The target is a protein containing a resolvase/invertase-type recombinase catalytic domain. The site is mostly helical, with a nonpolar patch bordered by acidic side chains and short loops.

Target sequence: MTDILGYARVSTQQQDLDSQRHRLTKAGAIRIFEDVISGKIFDRPGLEELIAYARPNDLLCVVRLDRLGRSLKELLETVEYLKECKIGLMSLEEKIDTSSAAGELVFHAYRQHSCEKVL

Starting binder, a nanobody: QVQLQESGGGLVQAGGSLRLSCAVSGISAITNKMYWYRQAPGKQRELVAIIRVLKRIEYADSAKGRFTISRDNTKNTVYLQMDNLKPEDTAVYYCNAQKGKDSYWGQGTQVTVSS

Modelled complex:
């Protein structure tokens, strides 16, 4: 059985967090884990709790991929870790869903395009 | 049922190396915070190393540069590689897992470093 777990992250505004909660719930998230940016690069207790809660084949859902990292490097490191934990990735705005082979191909294309822009 | 079992301790000469293992069952070592602690005779238990989710690693000052924490997800096992050991490292080493409010401890493994 696959559950959708929502992840929300904001820096300053409660309204933005409420908006993310609504969108994630509408997308099917059964639980939403949250972080507020604290200024520490690596302190994401909400994401850590999500990973500890998840079971293999659960999906982490974000409204946008930039919720998972402030840089391309941080995003890719986070996604690789989720894959090692057997947690899939779903992004509403980028329309990514790695639970299918088609979705995996879309994510690989996004990853490859993003690396080319950095180089 | 969560169980942690340490192994790999023993007697080693100063400057030597040991690798401690913590076999974990009942929870996943890759999805939870995992810790190594040690307790020397007559002293309080002290933190040695942490491996957090998302590969975040922290060391106590006494361990930096000499000890390396790692894990093997396929074996659900956490390791502490201890290099350049000193007599001051003599202690019982404990593996610890935190899951929410719950804290789980192993039985410990003795490390003795002779001068």
């Amino acid at each position: 059985m696959t559950d959708i777990l929502g992840y929300a992250r904001v820096s300053t505004q409660q309204q933005d967090l409420d908006s993310q909660r609504h969108r994630l719930t509408k997308a099917g998230a059964i639980r939403i884990f949250e972080d507020v940016i604290s200024g520490k690069i690596f302190d994401r207790p909400g994401l850590e709790e999500l990973i500890a809660y998840a079971r293999p084949n659960d999906l982490l859902c974000v409204v946008r991929l930039d919720r998972l990292g402030r840089s391309l490097k941080e995003l890719l490191e986070t996604v690789e870790y989720l894959k090692e934990c057997k947690i899939g990735l779903m992004s509403l705005e980028e329309k990514i869903d790695t639970s299918s082979a088609a979705g995996e191909l879309v994510f690989h294309a996004y990853r490859q395009h993003s690396c080319e822009k950095v180089l | 049922q969560v169980q942690l079992q340490e192994s790999g301790g023993g007697l080693v000469q100063a400057g030597g190396s040991l690798r401690l293992s913590c076999a974990v069952s009942g929870i996943s070592a890759i999805t939870n915070k995992m810790y190594w602690y040690r307790q020397a005779p007559g002293k309080q238990r002290e933190l040695v190393a942490i491996i957090r989710v998302l590969k975040r690693i922290e060391y106590a000052d006494s361990a930096k540069g000499r000890f390396t924490i790692s894990r093997d997800n396929t074996k659900n096992t956490v390791y502490l590689q201890m290099d350049n050991l000193k007599p001051e490292d003599t202690a019982v080493y404990y593996c610890n897992a935190q899951k929410g409010k719950d804290s789980y401890w192993g039985q410990g493994t003795q490390v003795t470093v002779s001068s």

Numbering runs sequentially along each chain and follows no antibody scheme. Every structure and outcome here is computed rather than measured.

Initially, binder I30 and T31 in CDR1 and V53, L54 and K55 in CDR2 cover the patch around target I51, Y81 and C85. Target Y81 also hydrogen-bonds with the binder's framework R71 and the backbones of I30 and L54. Each round mutates the running best, so position numbers always refer to the binder.

## Round 1

V to F at position 53 and K to Y at position 99 come out far behind in the prediction. V53 rested against target E48, I51 and Y81, while K99 hydrogen-bonded to the target's A52 backbone. No reliable pose emerges; a ring at 53 may crowd the helix, but either mutation could be responsible.

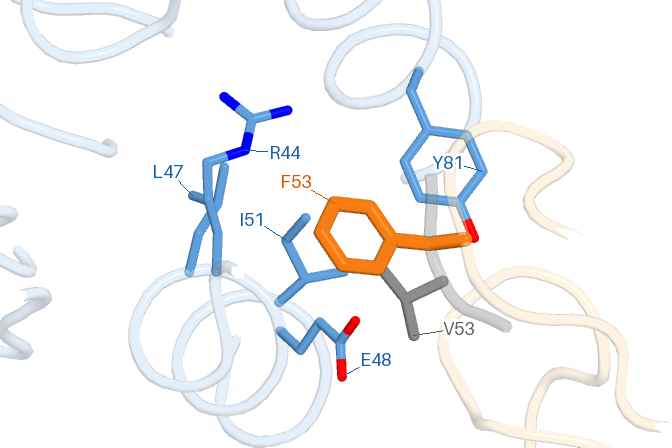
V to F at position 53, old side chain gray and new orange, with target E48, I51 and Y81 in blue. Only one of the repeated predictions is pictured each time, with dashes for its possible hydrogen bonds; the text goes by what most predictions agree on, which may be fewer bonds.

## Round 2

K to L at position 33 with K to S at position 55 underperforms in silico. K33 only grazed target E48, and K55 lay against target Y81. The variant cannot be placed confidently, leaving the cause open.

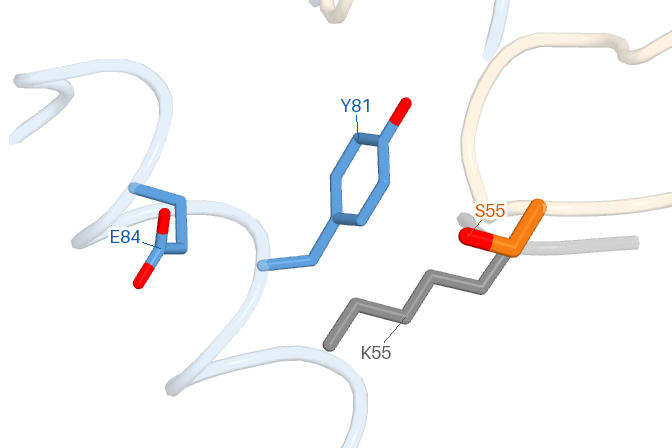
K to S at position 55, near target Y81 and E84.

## Round 3

L to K at position 54 and R to D at position 56 are strongly disfavored by the calculation. L54 nestled among target L47, I51, T78 and Y81; R56 touched target F42, near the like-charged R44. The new pose is uncertain, but burying a charge at 54 plausibly outweighs any relief of repulsion.

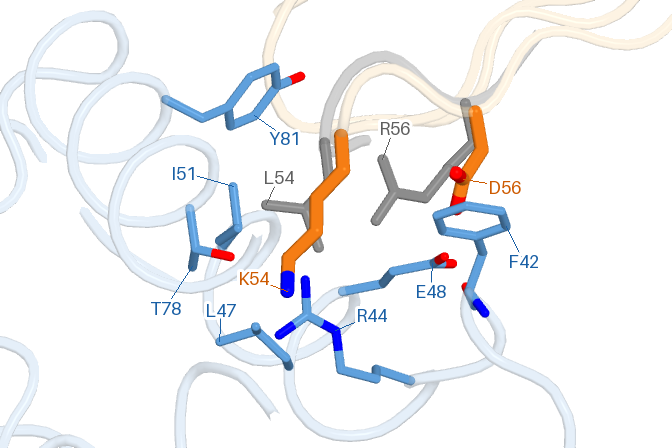
L to K at position 54 and R to D at position 56, overlaid on the earlier pose beside target F42, R44, I51 and Y81.

## Round 4

V to P at position 53 with K to N at position 55 is superior by the score and becomes the running best. P53 keeps target E48 and I51 but releases Y81, which N55 still touches. Binder R56 leaves target F42. Contacts alone do not explain the gain; proline may stiffen the loop in a useful shape.

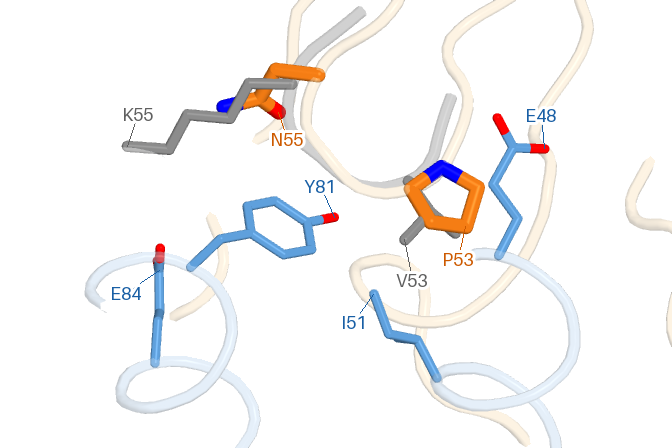
V to P at position 53 and K to N at position 55, with target E48, I51 and Y81.

## Round 5

N to S at position 32 and K to H at position 99 come out ahead in the prediction and are kept. Position 32 gives up a marginal contact with target A52. H99 retains the hydrogen bond to that alanine's backbone and now also lies against it, suggesting that a compact ring fits better than flexible lysine.

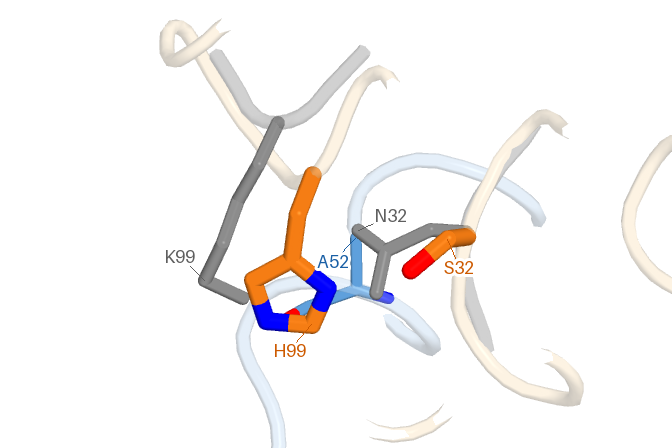
K to H at position 99 and N to S at position 32, beside target A52.

## Round 6

L to I at position 54 with N to T at position 55 is far inferior by the score. L54 contacted target L47, I51 and Y81, and N55 also met Y81. Both replacements branch close to the backbone and might distort the loop, though there is no dependable pose to check.

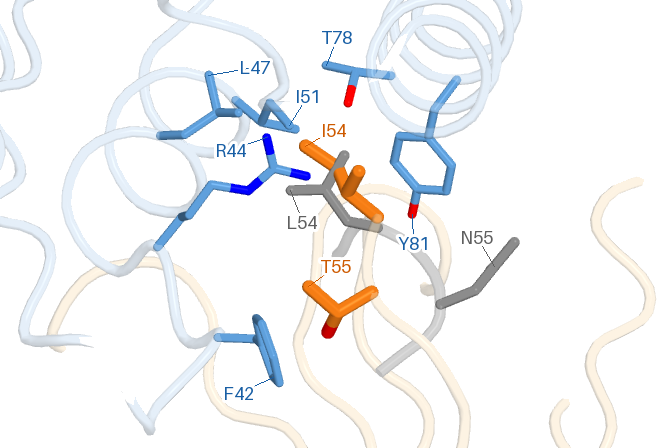
L to I at position 54 and N to T at position 55, near target L47, I51 and Y81.

## Round 7

T to I at position 31 and L to D at position 54 underperform badly in silico. T31 sat against target I51 and C85, and the variant has no convincing placement. Aspartate probably pays heavily for shedding water in leucine's nonpolar niche.

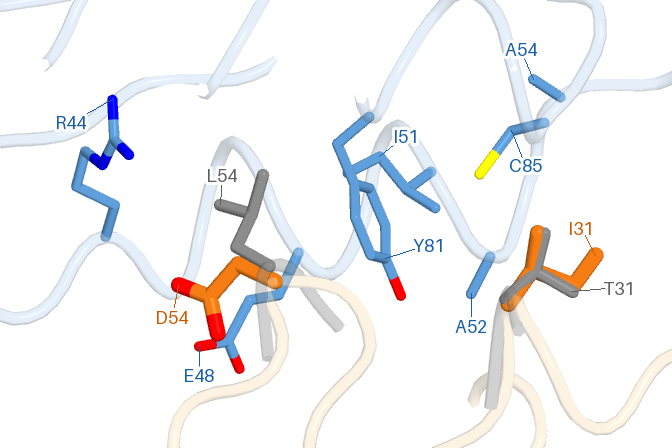
L to D at position 54 and T to I at position 31, overlaid on the earlier pose with target I51, Y81 and C85.

## Round 8

I to F at position 30 and G to D at position 100 are disfavored by the calculation. F30 preserves the backbone hydrogen bond and the packing against target Y81, E84 and C85, while D100, like glycine, only brushes target A52. These unchanged contacts leave the loss unexplained.

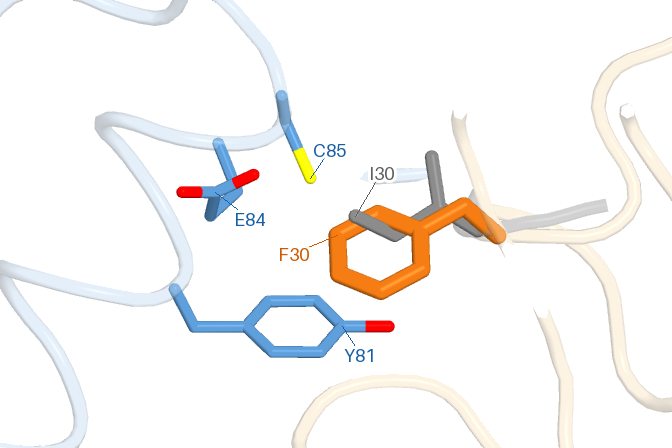
I to F at position 30, against target Y81, E84 and C85.

## Round 9

E to D at position 58 with Q to E at position 98 outperforms the running best in silico and replaces it. Neither position steadily touches the target, before or after, so the effect seems indirect. Binder K33 gains a salt bridge to target E49, and H99 adds packing against target Y53 and a hydrogen bond to the A54 backbone. These apparently outweigh the lost packing of binder N55 on target Y81 and the lost hydrogen bond from binder N73 to target E84.

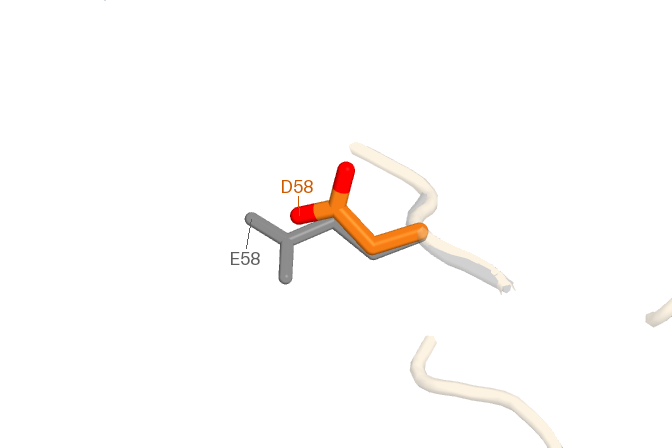
E to D at position 58, with the old binder overlaid on the new pose and no target residue close enough to draw.

## Round 10

T to W at position 31 and N to I at position 55 fall far behind in the prediction. T31 fitted against target I51 and C85, whereas N55 hardly reached target Y81. Tryptophan may be too large for threonine's space, but no trustworthy pose confirms this.

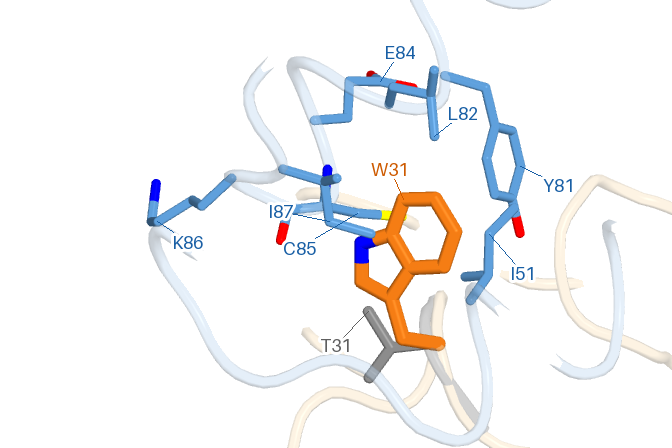
T to W at position 31, overlaid on the earlier pose near target I51, Y81 and C85.

## Round 11

I to L at position 30 with R to L at position 56 is inferior by the score. L30 keeps isoleucine's contacts. R56, which by now lies against target D43 and forms a salt bridge with E48, gives way to a leucine touching target F42. Binder R52 pairs with both acids instead, but the contacts K33 and H99 gained in round 9 disappear, which may explain the cost.

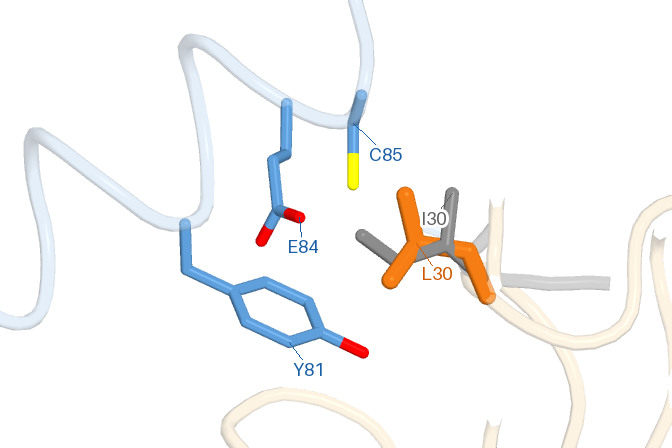
I to L at position 30, beside target Y81, E84 and C85.

## Round 12

L to D at position 54 and R to H at position 56 are heavily disfavored by the calculation. The pose becomes uncertain. Leucine's nonpolar packing and arginine's pairing with target E48 are probably both forfeited, since aspartate is charged and histidine mostly neutral.

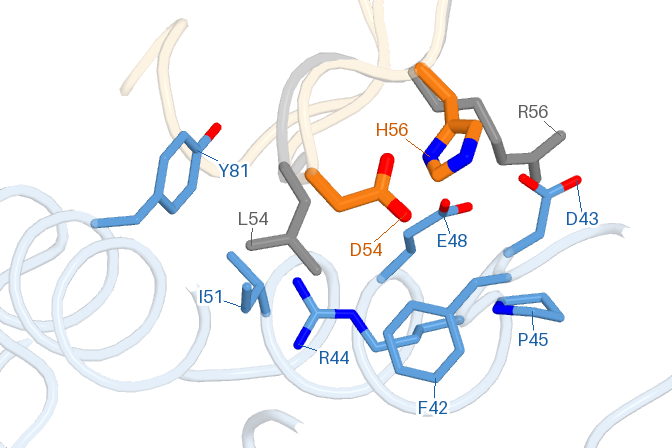
L to D at position 54 and R to H at position 56, overlaid on the earlier pose with target D43, E48, I51 and Y81.

## Round 13

L to F at position 54 with G to Y at position 100 underperforms in silico. F54 additionally reaches target E48 and T78 but loses the backbone hydrogen bond to Y81. Y100 trades glycine's backbone bond with target A52 for a hydrogen bond to target R31 and packing against E49, A52 and Y53. Binder H99 loses target Y53. Broader contact apparently fails to repay the lost backbone bonds.

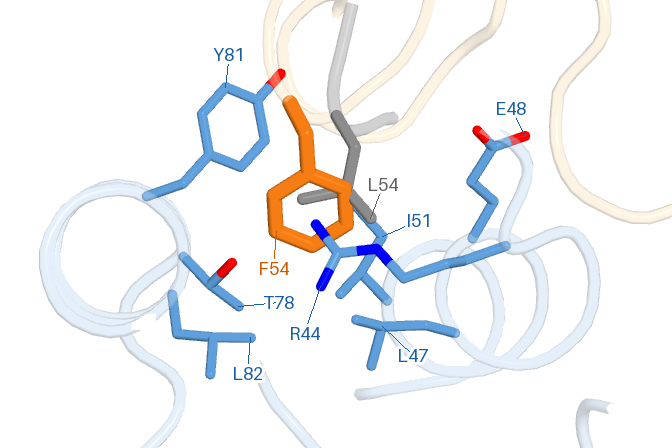
L to F at position 54, among target L47, E48, I51, T78 and Y81.

## Round 14

P to E at position 53 and L to H at position 54 prove greatly inferior by the score. The original pair covered target L47, E48, I51 and Y81; the new pair yields no reliable pose. Glutamate may repel target E48, and histidine may be too polar for the patch.

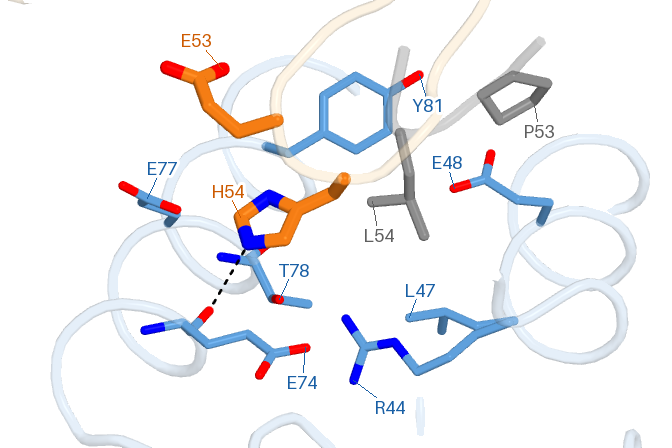
L to H at position 54 and P to E at position 53, near target L47, E48 and Y81.

## Round 15

N to H at position 55 with R to F at position 56 comes out far behind in the prediction. Binder H55 and P53 gain packing against target Y81, but F56 only skims target F42 and E48. As in round 11, binder R52 takes over the acids while K33 and H99 lose their newer contacts, suggesting that R56 helps set the binder's orientation.

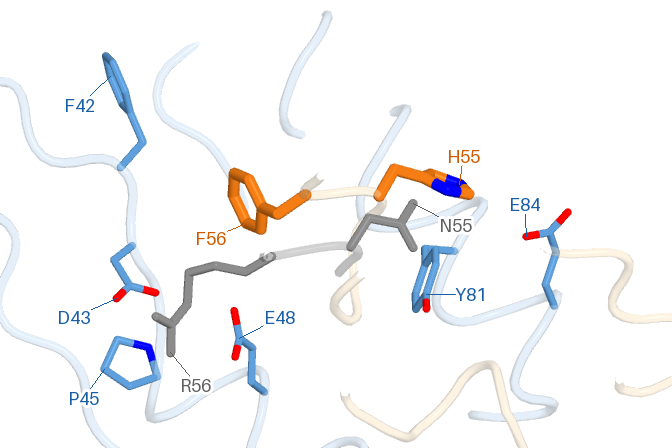
R to F at position 56 and N to H at position 55, with target F42, D43, E48 and Y81.

## Round 16

R to K at position 56 and H to K at position 99 are disfavored by the calculation. K56 scarcely reaches target D43 and E48, losing the salt bridge, so positive charge alone seems insufficient. K99 keeps the bond to target A52 but lacks histidine's packing and its bond to A54.

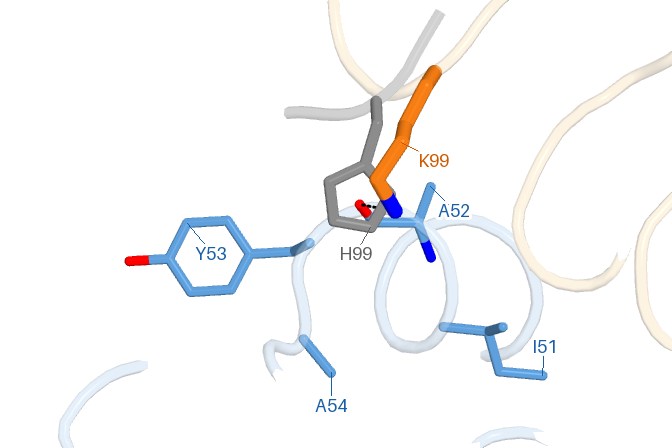
H to K at position 99, beside target A52, Y53 and A54.

## Round 17

R to K at position 56 with H to Y at position 99 underperforms severely in silico. K56 now forms a salt bridge with target D43, but Y99 merely grazes target A52 and A54, without histidine's hydrogen bonds. Binder G100 loses its bond to target A52, and binder R52 leaves target E48. Only position 99 differs from round 16, so tyrosine appears less suitable than lysine here, perhaps because of its bulk.

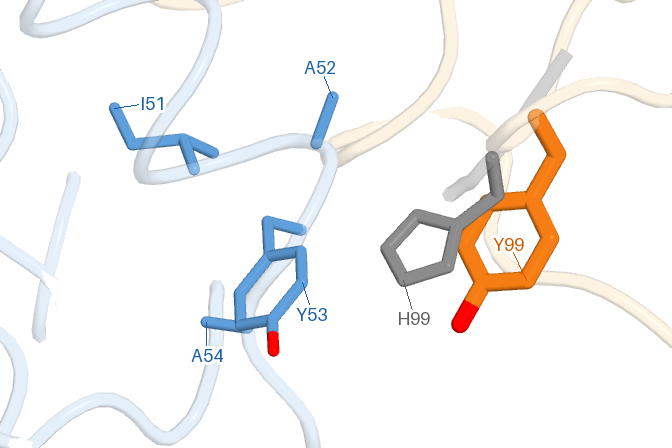
H to Y at position 99, beside target A52, Y53 and A54.

## What the predictions favor

The overall best is the round 9 design, far superior to the start by the score and with a confidently modelled interface. It carries S32, P53, N55, D58, E98 and H99.

Final sequence: QVQLQESGGGLVQAGGSLRLSCAVSGISAITSKMYWYRQAPGKQRELVAIIRPLNRIDYADSAKGRFTISRDNTKNTVYLQMDNLKPEDTAVYYCNAEHGKDSYWGQGTQVTVSS

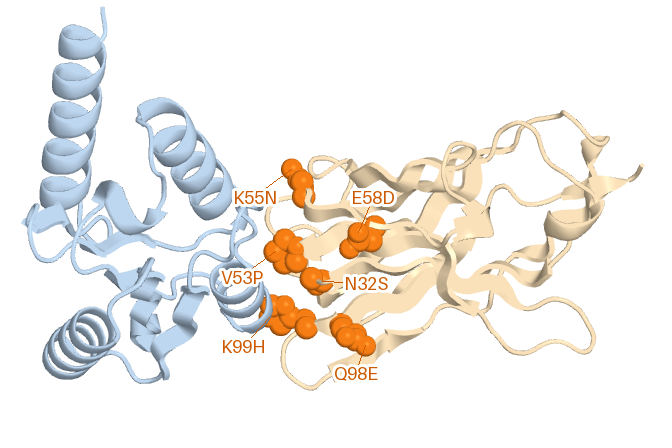
The final complex, target pale blue and binder pale orange, with side chains that differ from the start as orange spheres.

The predictions favor modestly sized side chains over the target's L47, I51, Y81 and C85 patch: binder I30, T31, P53 and L54, with R71 hydrogen-bonding to target Y81. At the acidic border, they favor binder R56 facing target D43 and E48, and binder K33 facing target E49. Along target A52 to A54, they favor a compact hydrogen-bonding ring at 99 and glycine at 100. Binder D58 and E98 help as a pair without steady contact.

Mutations came in pairs, so most individual effects remain inferences. The calculations argue against charge, polarity or altered shape at 54, replacing arginine at 56, and large aromatic rings at 31, 53 or 99. They also discourage gaining packing at the expense of backbone hydrogen bonds.